How does a binder grip a surface where acidic side chains lie among greasy ones? Carboxylates are costly to strip of water unless they receive polar partners, while hydrophobic groups favor being covered. The target, a type II toxin-antitoxin system Y4mF family antitoxin from Bacteroidota, poses this problem at a largely helical site.

Target sequence: MDKKALGNSIRERRKFLKITQEDLADIAEVSERTLRSIEKGEANPELDSLLKICEVLGMSIDINVIK

Starting nanobody (VHH): QVQLVETGGGLVQPGGSLRLSCTASGFTGVILSMRWVRQAPGKGLEWLSGILWRTGTATYADSVKGRFTISRDNAKNTLYLQMNSLQPDDTAVYFCAAHILLIDPITGYPRLRFYWGQGTQVTVSS

Backbone model:
């Protein structure tokens, strides 16, 4: 999964829940600019920012061994 | 009707402790986050601490870090603020607030709402 696919997954989940970027950023305590750049796949975000956003959206990040 | 109700305020001597509670009720849905905010006499609102509801991840304002501890009980929909080493400067009305994702029980349509409690008075004085 690349940054663009990840950002799109976050955006689509947020839209499904009817949460605006402004509200999600406020709840997760990240800037709106940071959230927008993550959703566009243009960010290299801090892990804490990504984890907080996913937590609010009810998403998890899983790390798997390839093969 | 959604309600946030704070309790636990009162009069305490400098150096003392109090524990505030805030219970959310009257909704179908999910709490996403809650926070404590205070307003001292004649002053604006001051954010103190917030918590992400699902995991309990907490953040604090520098002014209260180390003295105040935010926590919650998921089963009771209750937020807590343990306040230690209270000083006269901590005298204020303390409010809880919450972002709640309401779920329409018929349609399933989610709607995010932000609610305030009524506040509870904390007075730190000799």
């Amino acid at each position: 999964m690349d940054k663009k696919a990840l950002g799109n997954s976050i955006r689509e989940r947020r839209k499904f829940l009817k949460i605006t970027q402004e509200d999600l950023a406020d709840i997760a305590e990240v800037s709106e600019r940071t959230l927008r750049s993550i959703e566009k796949g243009e960010a290299n975000p801090e892990l804490d920012s990504l984890l907080k956003i996913c937590e609010v959206l009810g998403m998890s990040i899983d790390i798997n061994v390839i093969k | 009707q959604v309600q946030l109700v704070e309790t636990g305020g009162g009069l305490v001597q400098p150096g003392g402790s109090l524990r505030l509670s805030c219970t959310a009720s009257g909704f179908t849905g999910v709490i996403l986050s809650m926070r404590w905010v205070r307003q001292a006499p004649g002053k604006g609102l001051e954010w103190l601490s917030g918590i992400l509801w699902r995991t309990g991840t907490a953040t604090y304002a520098d002014s209260v870090k180390g003295r105040f501890t935010i926590s919650r009980d998921n089963a009771k929909n209750t937020l807590y603020l343990q306040m230690n080493s209270l000083q006269p400067d901590d005298t204020a009305v303390y409010f809880c607030a919450a972002h709640i994702l309401l779920i329409d029980p018929i349609t399933g349509y989610p709607r995010l709402r932000f609610y305030w409690g009524q506040g509870t008075q904390v007075t730190v004085s000799s």

Numbering runs sequentially along each chain, without an antibody scheme. The target offers acidic D23, D26, E29 and E55, hydrophobic F16, L17, I19, I27 and V56, and basic K18 and K52. The nanobody meets the site with all three of its binding loops, CDR1 to CDR3. Every structure and outcome here is computed by a predictive model, with no binding measured.

## Step 1: H99Y

What happens when H99Y puts a tyrosine into CDR3?

Prediction: Binding is greatly improved in the model, and this variant becomes the running best. Histidine rests against target I27 alone, whereas tyrosine also lies against D23 and D26 and hydrogen bonds to D26. A ring tipped with a hydroxyl seems well suited to this mixed patch, outweighing the loss of a backbone hydrogen bond between binder T55 and target E55.

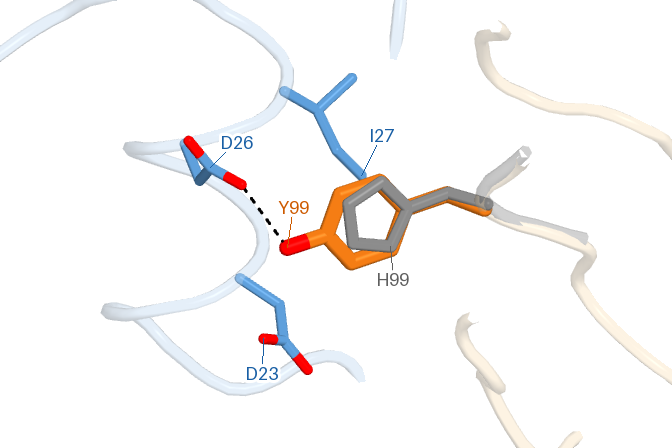
H99Y beside target D23, D26 and I27, with the old side chain gray, the new one orange and target residues blue. Each close-up shows one of several predicted models, with close polar atoms joined by dashes; the discussion ignores those that don't recur across predictions.

## Step 2: Y99K

How does lysine, through Y99K, compare at the same position?

Prediction: The variant scores far below the running best, so Y99 stays. The model cannot place this binder with confidence. Although lysine could in principle pair with target D23 or D26, charge apparently cannot replace the ring's broad contact with them and I27.

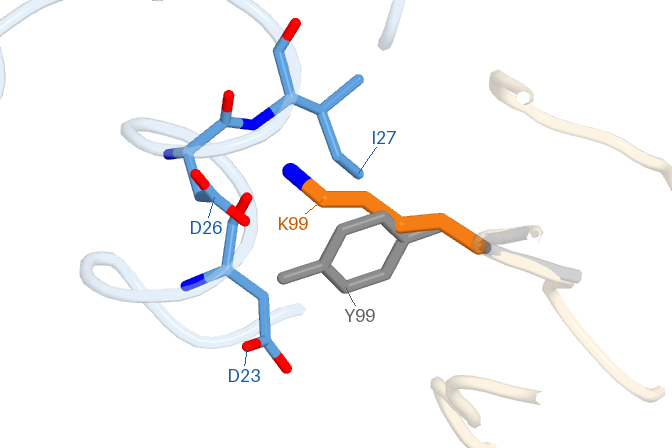
Y99K laid onto the earlier pose, with target D23, D26 and I27.

## Step 3: T59G

What follows when T59G removes a side chain from CDR2?

Prediction: Modelled binding is essentially unchanged, and T59 is kept. Threonine touches target E29 and hydrogen bonds to it, while glycine makes no lasting contact. The bond may be worth little because water can serve the glutamate about as well.

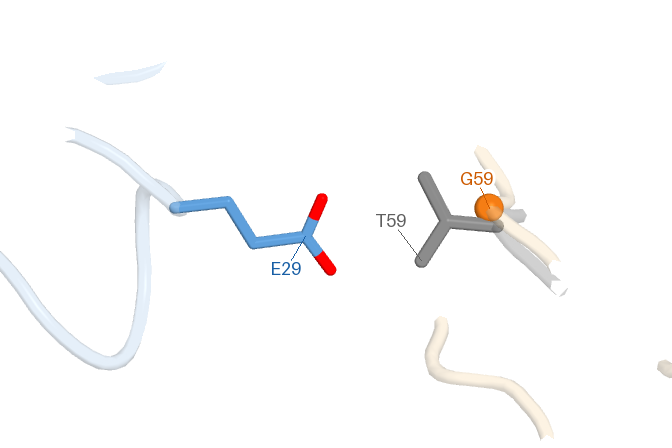
T59G beside target E29.

## Step 4: S33Y

What does S33Y, a small-to-large mutation in CDR1, do?

Prediction: Expected binding is reduced, and S33 remains. Serine only grazes target I27; tyrosine sits against it and adds a hydrogen bond to target E29. These added contacts do not explain the decline, though accommodating the ring may carry a cost.

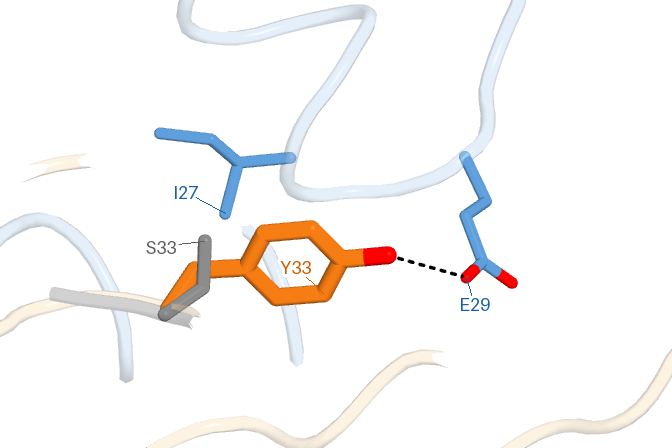
S33Y with target I27 and E29.

## Step 5: R35N and T59E

How does the binder fare with R35N in CDR1 and T59E in CDR2 together?

Prediction: The pair scores far below the running best, and neither is kept. No reliable pose emerges. Asparagine cannot reproduce the salt bridge from binder R35 to target D26, and glutamate at binder position 59 would face the like charge of target E29. Either or both could be responsible.

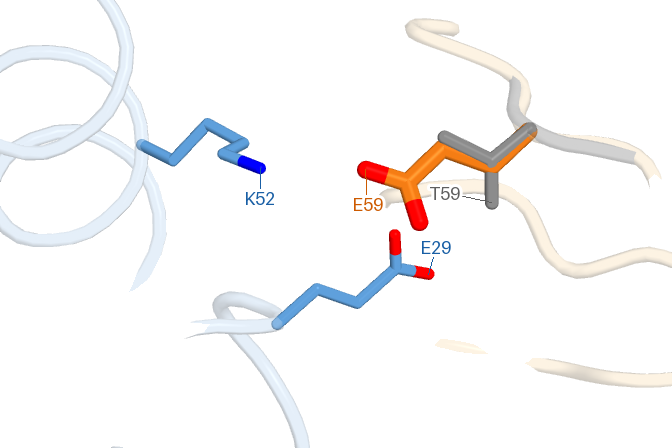
T59E laid onto the earlier pose, near target E29 and K52.

## Step 6: L52K and Y109F

What comes of combining L52K in CDR2 with Y109F in CDR3?

Prediction: Computed binding is sharply reduced, and both mutations are dropped. The binder's placement becomes uncertain. In the running best, its L52 nestles against target I27, K52 and E55, and its Y109 against target K18. Lysine brings charge into a packed spot, while phenylalanine only removes a hydroxyl. The former looks more disruptive, but this step cannot separate them.

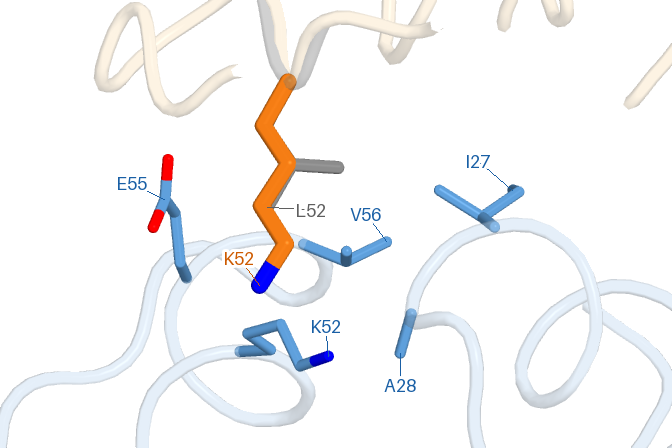
Binder L52K laid onto the earlier pose, among target I27, A28, K52, E55 and V56.

## Step 7: L112D

What if L112D places an aspartate in CDR3?

Prediction: This design falls far below the running best, which keeps L112. Leucine lies against target I19 and D23, whereas the variant has no dependable pose. Aspartate probably gives up hydrophobic contact with I19 while bringing a negative charge close to D23.

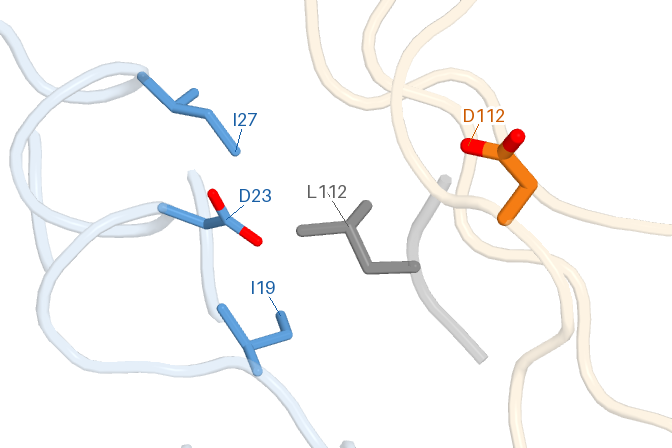
L112D laid onto the earlier pose, with target I19, D23 and I27.

## Step 8: T55S

T55S takes one methyl group out of CDR2; what is the effect?

Prediction: Modelled binding is improved, and T55S joins H99Y in the running best. Serine loses threonine's packing against target E55 but keeps the hydrogen bond and adds one involving the backbone. Neighboring binder R54 also gains packing and a backbone hydrogen bond with E55. Removing the branch may let the loop settle more closely against the helix.

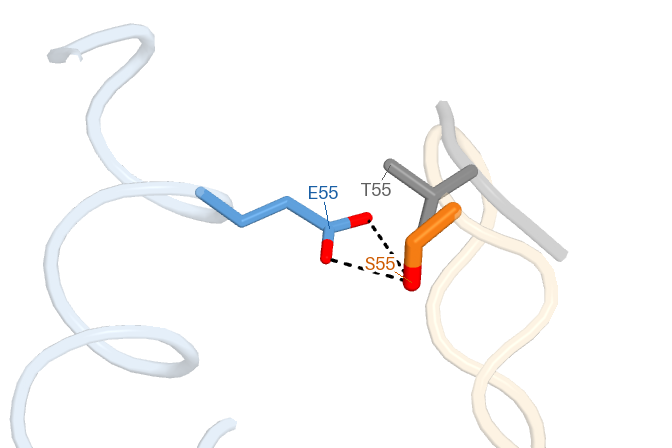
Binder T55S beside target E55.

## Step 9: L52R

How does arginine, introduced alone as L52R, behave in CDR2?

Prediction: It scores far below the running best, so L52 is retained. The binder shifts, and arginine forms a salt bridge with target E22 and touches D26, replacing leucine's contacts with target I27, K52 and E55. Binder R54 and S55 lose their backbone hydrogen bonds to E55, and R54 its packing too. The new salt bridge appears to be poor compensation for displacing the loop.

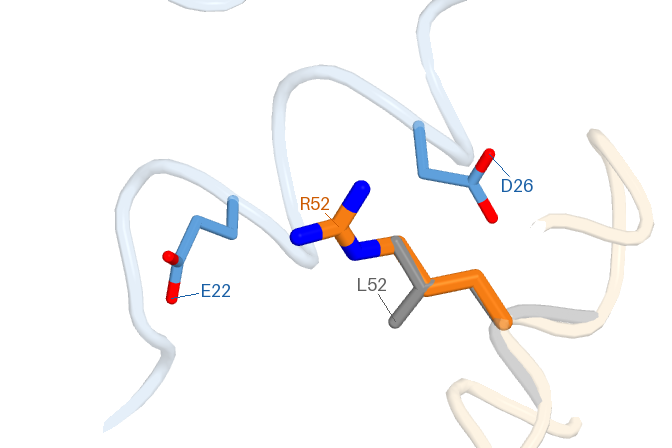
L52R with target E22 and D26, the earlier binder laid onto the variant's pose.

## Step 10: R54E

What does reversing a CDR2 charge with R54E do?

Prediction: Expected binding is about the same, and R54 stays. Glutamate, like arginine, rests against target E55 and makes a backbone hydrogen bond to it. One might expect repulsion, but this contact seems to depend on the main chain more than on side-chain charge.

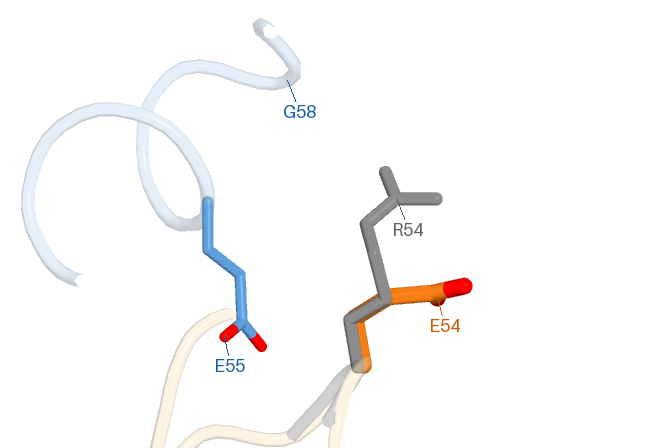
R54E near target E55 and G58.

## Step 11: L112K

How does a positive charge from L112K compare with leucine in CDR3?

Prediction: Computed binding is greatly reduced, and leucine remains. The model finds no convincing arrangement for the complex. Lysine might have complemented target D23, yet it fares poorly just as aspartate does, suggesting that nonpolar packing against target I19 and D23 is what counts.

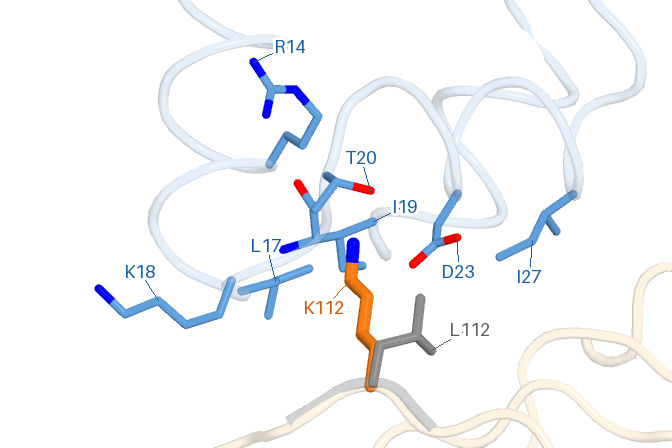
L112K laid onto the earlier pose, with target R14, L17, K18, I19, T20, D23 and I27.

## Step 12: L52Y

What happens when L52Y gives CDR2 an aromatic ring?

Prediction: The variant scores far below the running best and is set aside. Leucine's contacts with target I27, K52 and E55 give way to an uncertain pose. Since tyrosine is neutral, charge alone cannot account for the losses at this position; size and shape probably matter too.

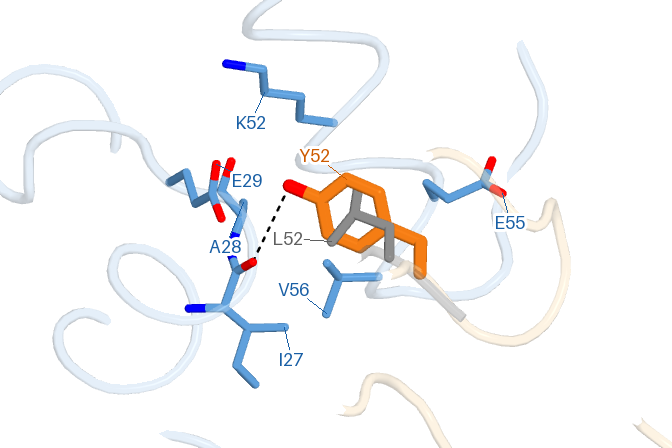
Binder L52Y among target I27, A28, E29, K52, E55 and V56.

## Step 13: R35E

What does reversing a CDR1 charge with R35E do?

Prediction: Binding is strongly reduced in the model, so R35 is kept. The variant cannot be positioned reliably. An acid replaces the salt-bridge partner of target D26 and would likely repel it. Compare R54E, where the same substitution matters little at a position that makes no salt bridge.

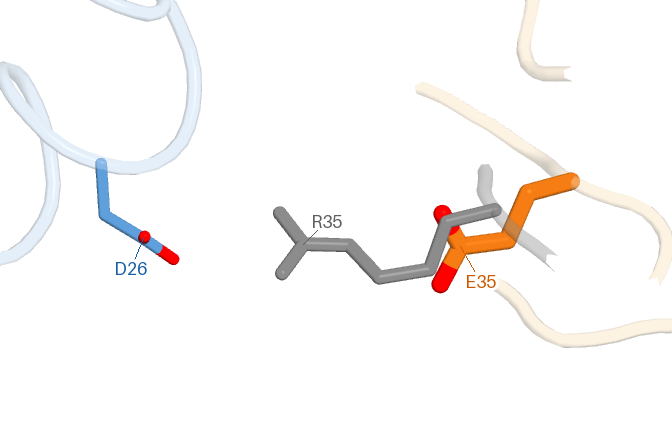
R35E beside target D26.

## Step 14: R54Q and L112E

How do R54Q in CDR2 and L112E in CDR3 fare as a pair?

Prediction: Together they score far below the running best, and neither carries forward. No trustworthy pose shows what becomes of their contacts. L112E, beside target I19 and D23, is the likelier cause, since binder position 54 tolerates glutamate while position 112 accepts neither aspartate nor lysine. That remains an inference.

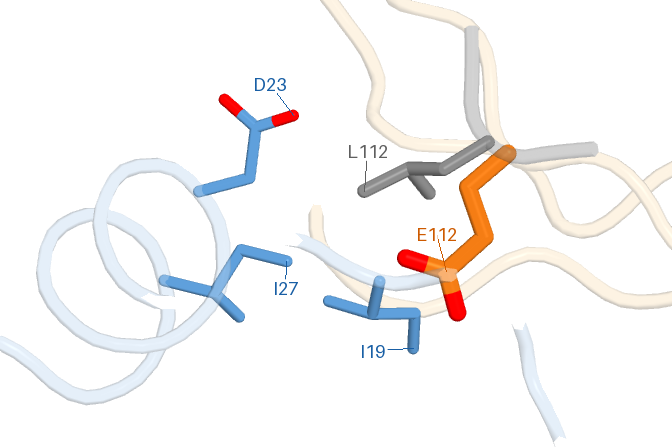
L112E laid onto the earlier pose, with target I19, D23 and I27.

## Step 15: R54Y and Y109D

What results from R54Y in CDR2 alongside Y109D in CDR3?

Prediction: Expected binding is improved, and both mutations enter the running best. Binder Y54 preserves arginine's packing and backbone hydrogen bond with target E55. Binder D109 only brushes target K18, against which tyrosine had rested. The contacts do not explain the gain. Attraction between aspartate and lysine is possible, but neither mutation can be credited alone.

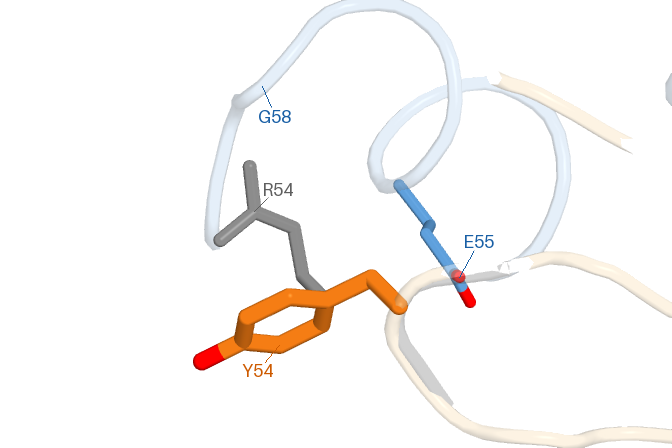
R54Y near target E55 and G58.

## Step 16: Y54L

What if Y54L exchanges that CDR2 ring for a branched side chain?

Prediction: The variant scores about level with the running best, and Y54 stays. Leucine makes the same backbone hydrogen bond and also lies against target E55. The ring therefore seems dispensable, again pointing to a main-chain role.

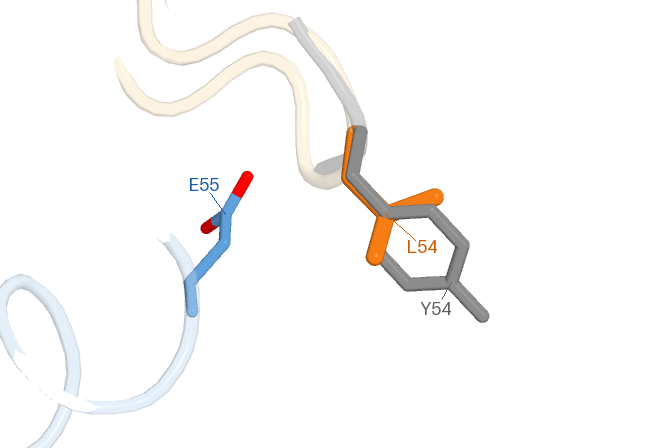
Y54L beside target E55.

## Step 17: R111S

How does the binder respond when R111S removes a charge from CDR3?

Prediction: Computed binding is effectively unchanged, and R111 is retained. Neither arginine nor serine makes persistent contact with the target, which plausibly explains the indifference, even next to the sensitive binder L112.

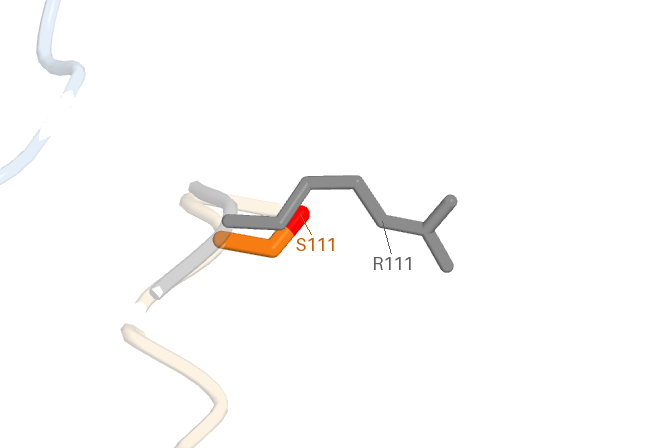
R111S, with no target residue close enough to be drawn.

## What this target wants

The best design overall carries H99Y, T55S, R54Y and Y109D. It scores far above the start, and its interface is predicted with confidence.

Final sequence: QVQLVETGGGLVQPGGSLRLSCTASGFTGVILSMRWVRQAPGKGLEWLSGILWYSGTATYADSVKGRFTISRDNAKNTLYLQMNSLQPDDTAVYFCAAYILLIDPITGDPRLRFYWGQGTQVTVSS

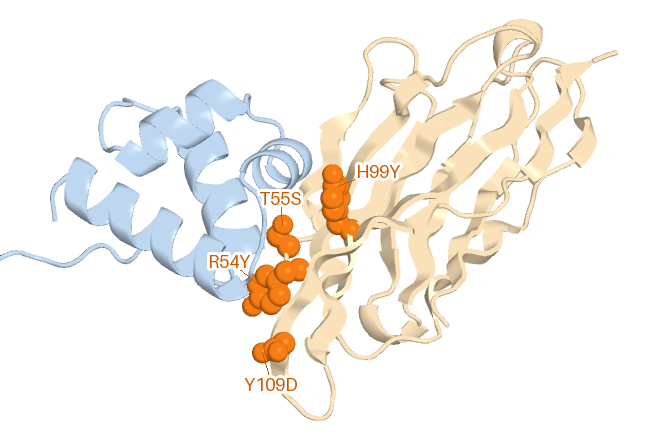
The whole final complex, target pale blue and binder pale orange, with side chains that differ from the start as orange spheres.

The predictions favor meeting target D26 with two binder partners: R35 for a salt bridge, and Y99 for a hydrogen bond from a side chain that also covers target D23 and I27. They also favor leucine at binder position 52, against target K52 and E55, and at 112, against target I19 and D23. Charged target residues have hydrocarbon segments too, which may be why nonpolar partners suit them here.

In CDR2, the model prefers serine to threonine at 55, with backbone hydrogen bonds linking positions 54 and 55 to target E55. Binder positions 54 and 111 tolerate the single mutations tried, and 59 tolerates glycine. D109 is supported only as part of a pair, and binder P110, which lies against target L17 and K18, is untested.

The predictions disfavor an acid at binder position 35, lysine at 99, either charge at 112, arginine or tyrosine at 52, and tyrosine at 33. Although the site is rich in acids, they favor well-fitted packing and a few well-placed polar bonds over added positive charge.